Side-chain variation in a minibinder directed at profilin

The target is mammalian profilin, a small protein that binds actin monomers. The site spans several strands and the helices and loops beside them, and combines exposed hydrophobic side chains with basic ones.

Target sequence: MSGWNAYIDNLMADGTCQDAAIVGYKDSPSVWAAVPEKTFVNITPAEVGVLVGKDRSSFFVNGLTLGGQKCSVIRDSLLQDGEFTMDLRTKSTGGAPTFNVTVTMTAKTLVLLMGKEGVHGGLINKKCYEMASHLRRSQY

Starting sequence of the 80-residue binder: SSLGNKAIKALRKEGNNIKLEPEEQKKLIVLRLKKAVREEDVDEIRNMIADFEEYMKPEDFRELKYFAEAYIREVLRARQ

In silico complex, binder last:
């Protein structure tokens, strides 16, 4: 078991989230760990490129995808020193439920978290931010 | 060297110039709504209503939510 899977288990332990991932964004982006058979495990290098790219405006109008899941961007401070967070929501068709997503950035990784239905975005943001803070203290 | 330091500062300043302030982000969300209305994209407008409900910092999005809800009622009535 990779050490990174332990972080996924930690994020998922309280039952508030349905998906989580830790993704390396430098050089050749790749998923280091994720909940298996969910959405974030399928995140692509191109999707990582959108998240960490210099264009911080287009995705507010057009959205973006994560593992093929269409999302809207609610607030972006991912590249902002001292914050390093981005809040998103999944998109749906036909009025199906939508979920809160937070992405955080550390020196080497993106930490992604998706809440279950009805789980407030503030909780998801706090959980994701705290994990990223932990990783930054550990030099990641 | 002082040349290296100036180059680093220039790159940081240039990077900060691409950062969007919260008011600019709100303007882009308005453009998203206008695009969804223009394209008659009912699913996108429903998604935006859900987004506003979740991020109910009320004065930032209250008027947009009100407009989006009114539009959906009008579109759904017209499609009956």
């Amino acid at each position: 078991m990779s050490g990174w899977n332990a972080y996924i288990d930690n994020l998922m332990a309280d039952g508030t989230c349905q998906d989580a991932a830790i993704v390396g964004y430098k050089d050749s982006p790749s998923v280091w760990a994720a909940v298996p058979e969910k959405t974030f495990v399928n995140i692509t290098p191109a999707e990582v490129g959108v998240l960490v790219g210099k264009d911080r405006s287009s995705f507010f109008v057009n959205g973006l995808t994560l593992g093929g899941q269409k999302c809207s961007v609610i607030r972006d401070s991912l590249l902002q020193d001292g914050e390093f967070t981005m809040d998103l929501r999944t998109k749906s068709t036909g009025g199906a439920p939508t979920f809160n997503v937070t992405v955080t950035m550390t020196a080497k990784t993106l930490v992604l978290l998706m809440g279950k239905e009805g789980v407030h975005g503030g909780l998801i943001n706090k959980k994701c931010y705290e994990m990223a803070s932990h990783l930054r203290r550990s030099q990641y | 060297s002082s040349l290296g330091n100036k180059a680093i500062k220039a790159l940081r300043k240039e990077g900060n110039n691409i950062k969007l302030e919260p008011e600019e982000q709100k303007k882009l969300i308005v453009l998203r709504l206008k695009k969804a209305v223009r394209e008659e994209d009912v699913d996108e407008i429903r998604n935006m209503i859900a987004d506003f409900e979740e991020y109910m910092k009320p004065e930032d999005f209250r008027e947009l939510k009100y407009f989006a809800e009114a539009y959906i009622r009008e579109v759904l009535r017209a499609r009956q």

All structures and binding effects described here are predicted by a model, and none is an experimental observation.

In the starting design, binder helix 2 lays Gln25, Leu28 and Ile29 against target Phe60, and Arg32 against target Val61. Helix 3 forms salt bridges from Glu44 to target Lys91, and from Asp51 and Glu54 to target Arg89. Each candidate makes one mutation in the best binder so far, the incumbent, and is compared with it. A mutation is carried forward only if its candidate is superior.

The candidate p.Asn47Lys scores far below the incumbent. Asn47, in binder helix 3, rests against target Lys91 and hydrogen-bonds to the backbone of target Ser92. The mutant cannot be placed reliably, so repulsion between the two lysines is only an inference.

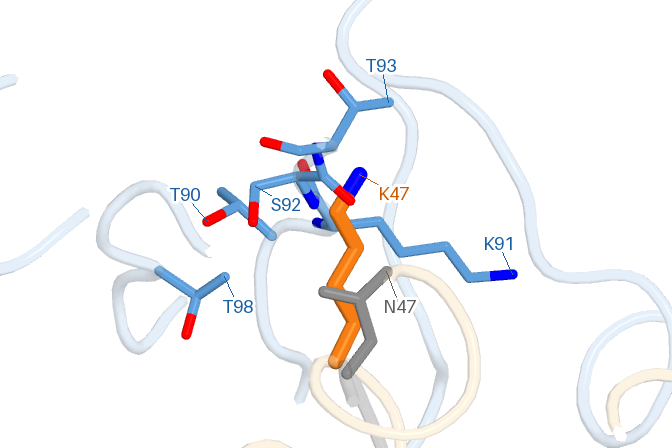
The p.Asn47Lys variant laid onto the incumbent's pose, with the old side chain gray, the new one orange and target residues, including Lys91 and Ser92, blue. Throughout, dashed lines are the polar contacts of just the one model drawn; some don't hold up in repeat predictions, and the text doesn't count them.

In helix 2, p.Arg32His is predicted to impair binding severely. Arginine touches target Val61 and lies near the like charge of target Lys91. Histidine keeps the Val61 contact and adds hydrogen bonds to the target backbone at Phe60 and Val61. However, binder Glu54 and Tyr55 lose their packing against target Arg89, which may outweigh the local additions.

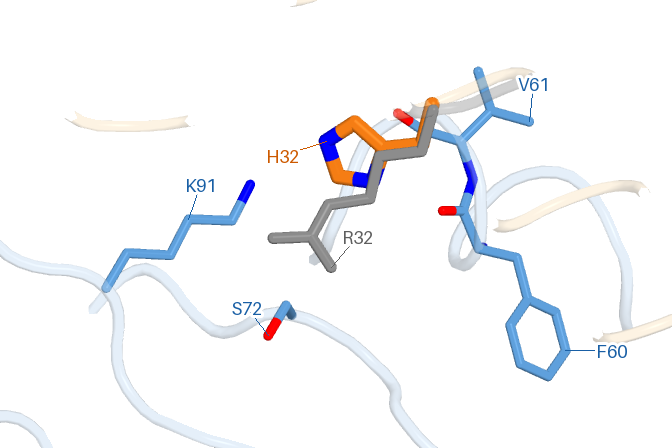
Mutation p.Arg32His beside target Phe60, Val61 and Lys91.

A large predicted loss follows p.Arg32Asp. An acid might be expected to suit nearby target Lys91, but no dependable binding mode emerges. Aspartate may be too short to replace arginine against target Val61.

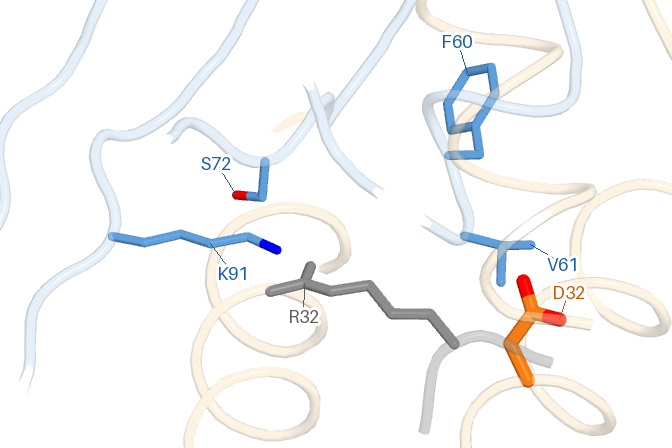
The p.Arg32Asp variant laid onto the incumbent's pose, near target Val61 and Lys91.

With p.Arg32Glu, the candidate is far inferior by the score. The longer acid also leaves the binder's placement uncertain. Together, the three replacements suggest that arginine's reach or charge is worth more than any repulsion from target Lys91 costs.

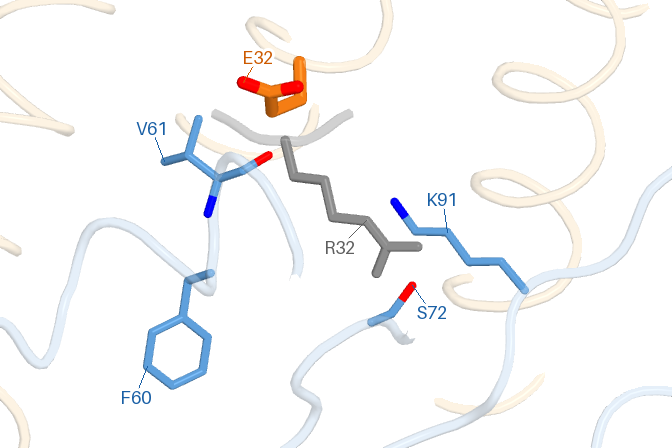
Mutation p.Arg32Glu with target Phe60, Val61 and Lys91.

The modelled interface deteriorates with p.Asp51Pro. Asp51, in binder helix 3, hydrogen-bonds to target Ser72, pairs with target Arg89, and lies against both that arginine and target Ile74. Proline retains only the packing and may strain the helix, although binder Arg32 takes up a bond to Ser72.

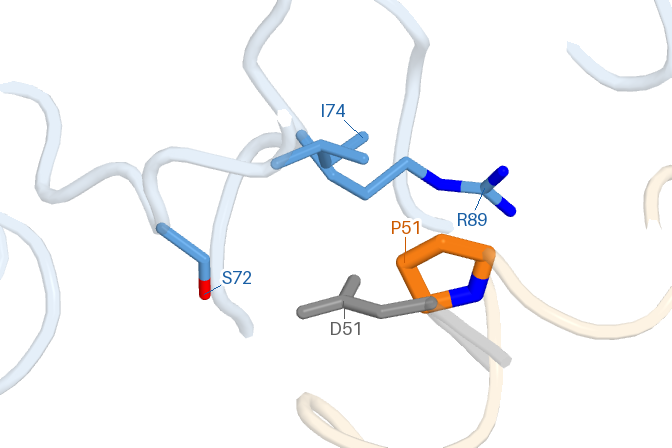
Mutation p.Asp51Pro among target Ser72, Ile74 and Arg89.

At the same position, p.Asp51Trp scores far below the incumbent. Tryptophan touches target Ile74 and Arg89 without aspartate's polar bonds, while binder Glu54 and Tyr55 cease to pack against Arg89. Hydrophobic bulk appears to be a poor substitute for the small carboxylate.

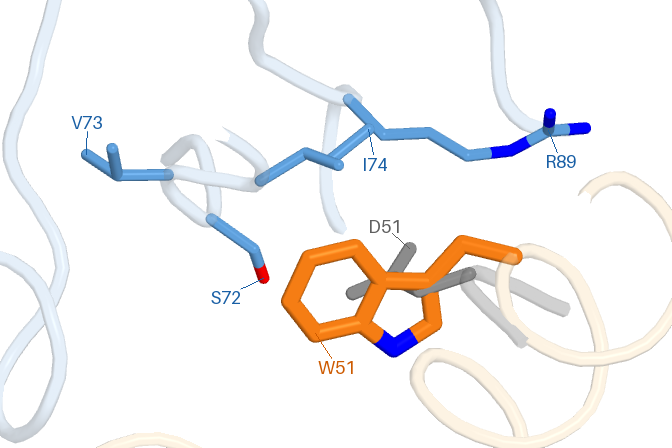
Mutation p.Asp51Trp beside target Ser72, Ile74 and Arg89.

Mutation p.Asn for aspartate at this site, p.Asp51Asn, brings a large predicted loss. The complex is too uncertain for contacts to be assigned. Because asparagine preserves aspartate's size, the result points to the negative charge facing target Arg89 as important in this design.

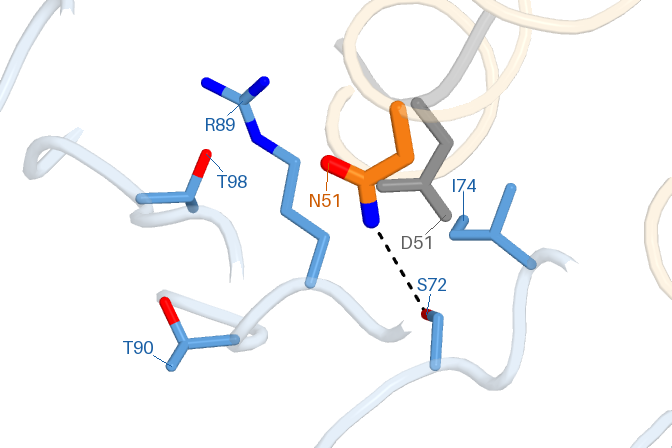
Mutation p.Asp51Asn with target Ser72, Ile74 and Arg89.

In the loop before helix 2, p.Glu21Ile is predicted to improve binding, and this candidate becomes the incumbent. Glutamate has no stable target contact, whereas isoleucine grazes target Ile74 and Arg75. The binder also shifts, bringing its Ala50 against target Arg89 and its Phe52 against target Ile74. In exchange, binder Leu20 leaves target Ser57, binder Ile29 leaves target Phe60, and binder Asp51 loses its salt bridge. The gain may owe more to this repositioning than to isoleucine's own light contact.

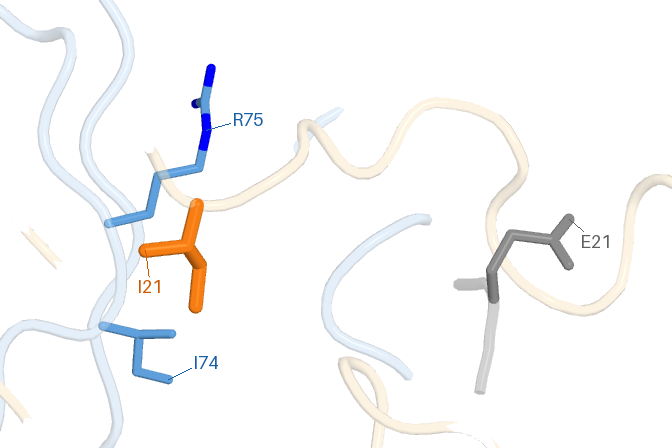
Mutation p.Glu21Ile near target Ile74 and Arg75, with the old binder laid onto the new pose.

The candidate p.Gln25Asn scores about level with the new incumbent. Glutamine lies against target Phe60 and Asp76 and bonds to the latter's backbone, while the shorter asparagine only brushes Phe60. New contacts, including a hydrogen bond from binder Asn17 to target Asn125, may compensate.

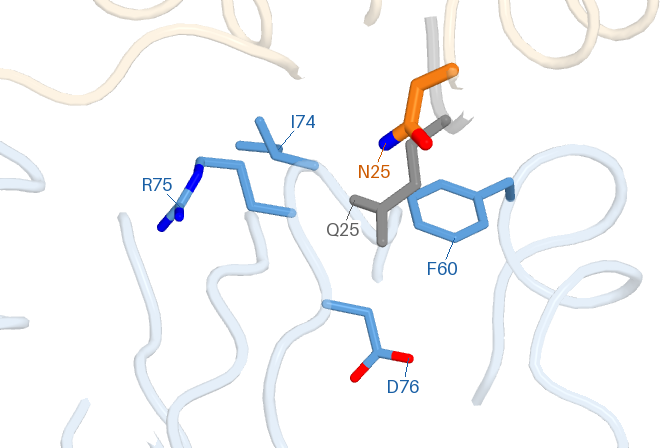
Mutation p.Gln25Asn beside target Phe60 and Asp76.

Predicted binding is essentially unchanged by p.Ile18Thr. In the current pose, neither side chain at this loop position engages the target consistently, which probably explains the tolerance.

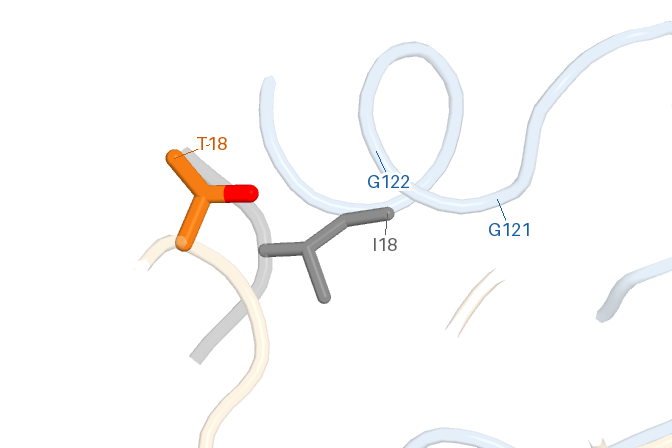
Mutation p.Ile18Thr with target Gly121 and Gly122.

With p.Gly15Met, in helix 1, the modelled interface improves, and the mutation joins Ile21 in the incumbent. Neither residue holds a contact with profilin. Elsewhere, binder Ile29 returns to target Phe60, and binder Glu54 gains a salt bridge to target Arg89 and a hydrogen bond to target His120. Methionine favors helices more than glycine does and may steady the fold, but no direct contact explains its effect.

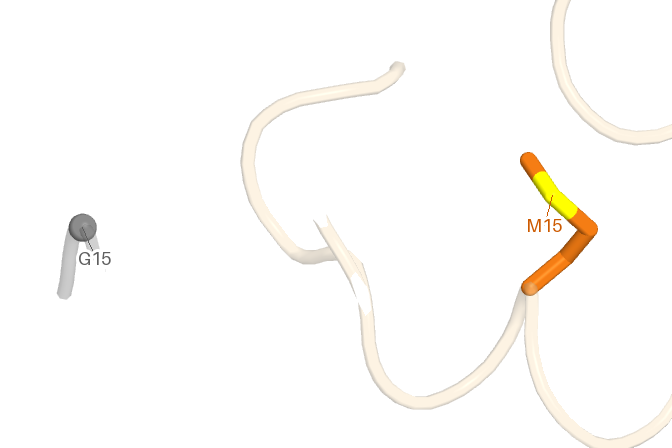
Mutation p.Gly15Met, with the old binder laid onto the new pose and no target residue near enough to draw.

The candidate p.Tyr55Trp is neither superior nor inferior by the score. Tyrosine, in helix 3, rests on target Ile74, and the larger indole also reaches target Arg75 and Asp87. The site seems to have room for the extra bulk without rewarding it.

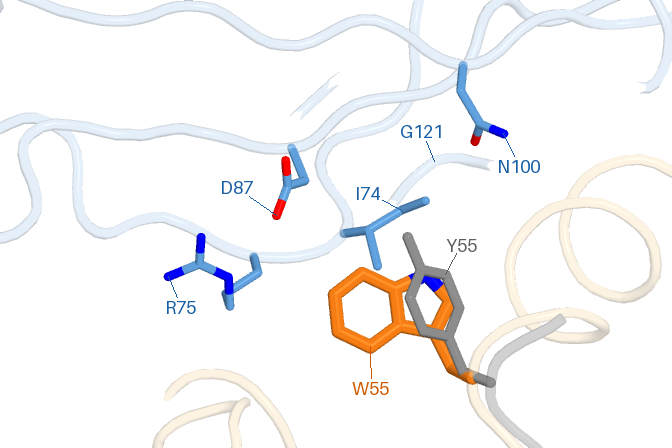
Mutation p.Tyr55Trp among target Ile74, Arg75 and Asp87.

Shortening a helix 3 acid through p.Glu44Asp is predicted to impair binding. Both acids form the salt bridge with target Lys91, but binder Ile29 now loses target Phe60 and binder Glu54 loses its bridge to target Arg89. Holding the lysine with a shorter arm may pull the rest of the interface out of position.

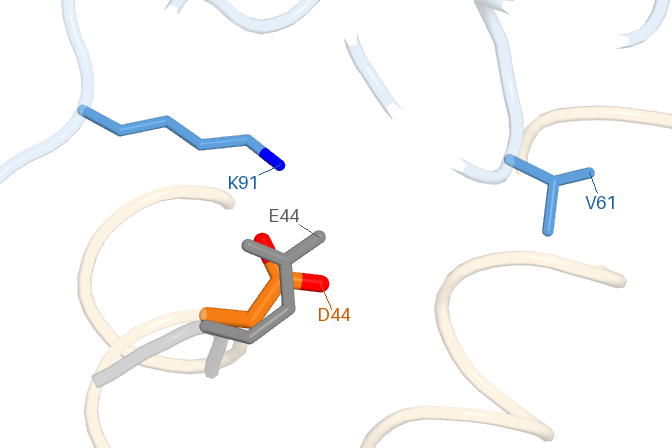
Mutation p.Glu44Asp beside target Val61 and Lys91.

Lengthening its neighbor through p.Asp43Glu leaves the score about where it stands. Either acid lies against target Thr93 and hydrogen-bonds to the backbone of target Gly94, so this target loop apparently accepts both lengths.

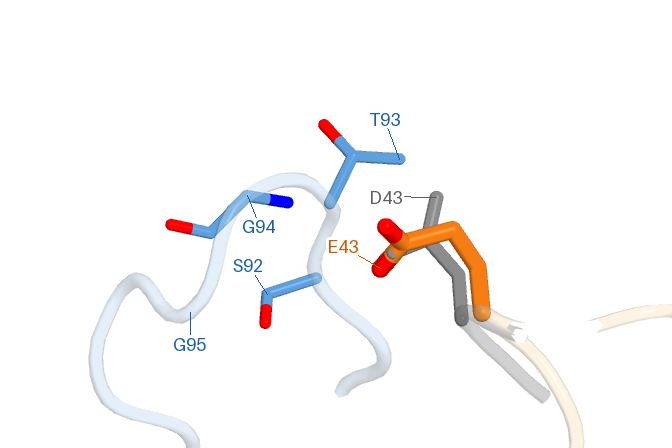
Mutation p.Asp43Glu with target Thr93 and Gly94.

The candidate p.Asp51Phe is far inferior by the score. Phenylalanine keeps the contact with target Ile74 but gives up the bond to target Ser72 and the packing against target Arg89, and helix 2 loses contacts with target Phe60 and Val61. Since Asp51 has no salt bridge in this incumbent, its small size and hydrogen bonding probably matter alongside its charge.

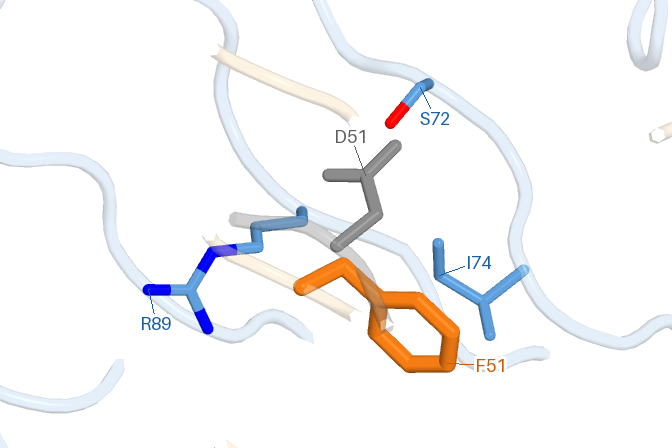
Mutation p.Asp51Phe among target Ser72, Ile74 and Arg89.

No clear predicted gain or loss accompanies p.Asn47Gln. Glutamine preserves asparagine's contacts with target Lys91 and Ser92 and adds a bond to the backbone of target Thr90. This may be offset as binder Asp43 loses its bond to target Gly94 and binder Asp51 its packing against target Arg89.

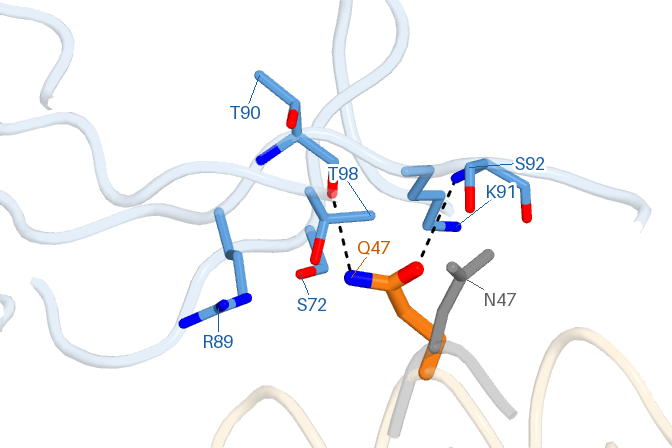
Mutation p.Asn47Gln beside target Thr90, Lys91 and Ser92.

The modelled interface deteriorates sharply with p.Arg46Pro. Arginine only skims target Gly94 and Gly95, and proline makes no lasting contact, so little is lost locally. Distortion of helix 3 is the likelier cause, consistent with binder Glu54 losing its bonds to target Arg89 and Asn100 two turns away.

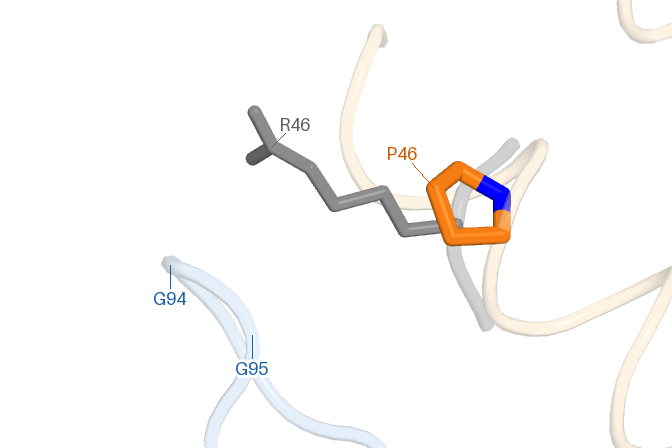
Mutation p.Arg46Pro with target Gly94 and Gly95.

In the binder loop, p.Leu20Glu scores on a par with the incumbent. Leucine lies against target Arg75, whereas glutamate scarcely reaches it and forms no salt bridge despite the opposite charge. Binder Glu54 also loses its hydrogen bond to target His120, at no evident cost.

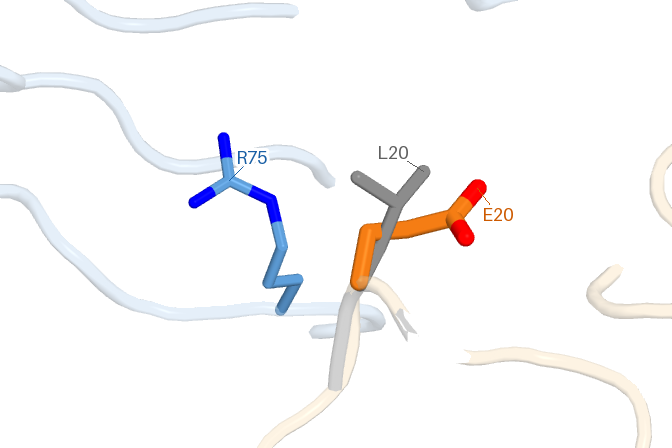
Mutation p.Leu20Glu beside target Arg75.

The best design overall carries p.Gly15Met and p.Glu21Ile. It scores far above the starting design, and its interface is predicted with confidence.

Final sequence: SSLGNKAIKALRKEMNNIKLIPEEQKKLIVLRLKKAVREEDVDEIRNMIADFEEYMKPEDFRELKYFAEAYIREVLRARQ

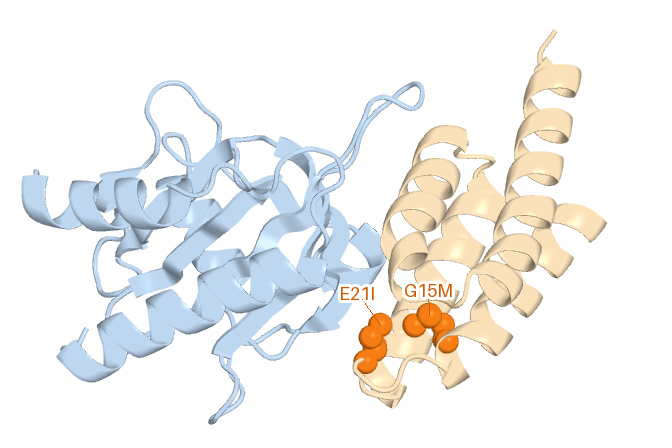
The final complex, with profilin pale blue, the binder pale orange, and the altered side chains Met15 and Ile21 as orange spheres.

The predictions favor a binder that covers target Phe60 and Val61 with helix 2, using Gln25, the aliphatic Leu28 and Ile29, and the long Arg32. Helix 3 supplies the polar half of the interface. It is best served by a full-length glutamate at 44 for target Lys91, a neutral amide at 47 for the backbone of target Ser92, and aspartate at 51 for target Ser72, Ile74 and Arg89. Binder Glu54, though never varied, links target Arg89, Asn100 and His120. Either acid serves at binder position 43, and tyrosine or tryptophan at 55. Outside these helices, Ile21 and Met15 are favored, probably through effects on pose and fold.

The predictions argue against proline within helix 3, lysine at 47, histidine or an acid at 32, a shortened acid at 44, and neutral or bulky replacements for Asp51. Added local contacts are not enough to improve predicted binding, and this site appears to reward side chains that let both helices stay seated together.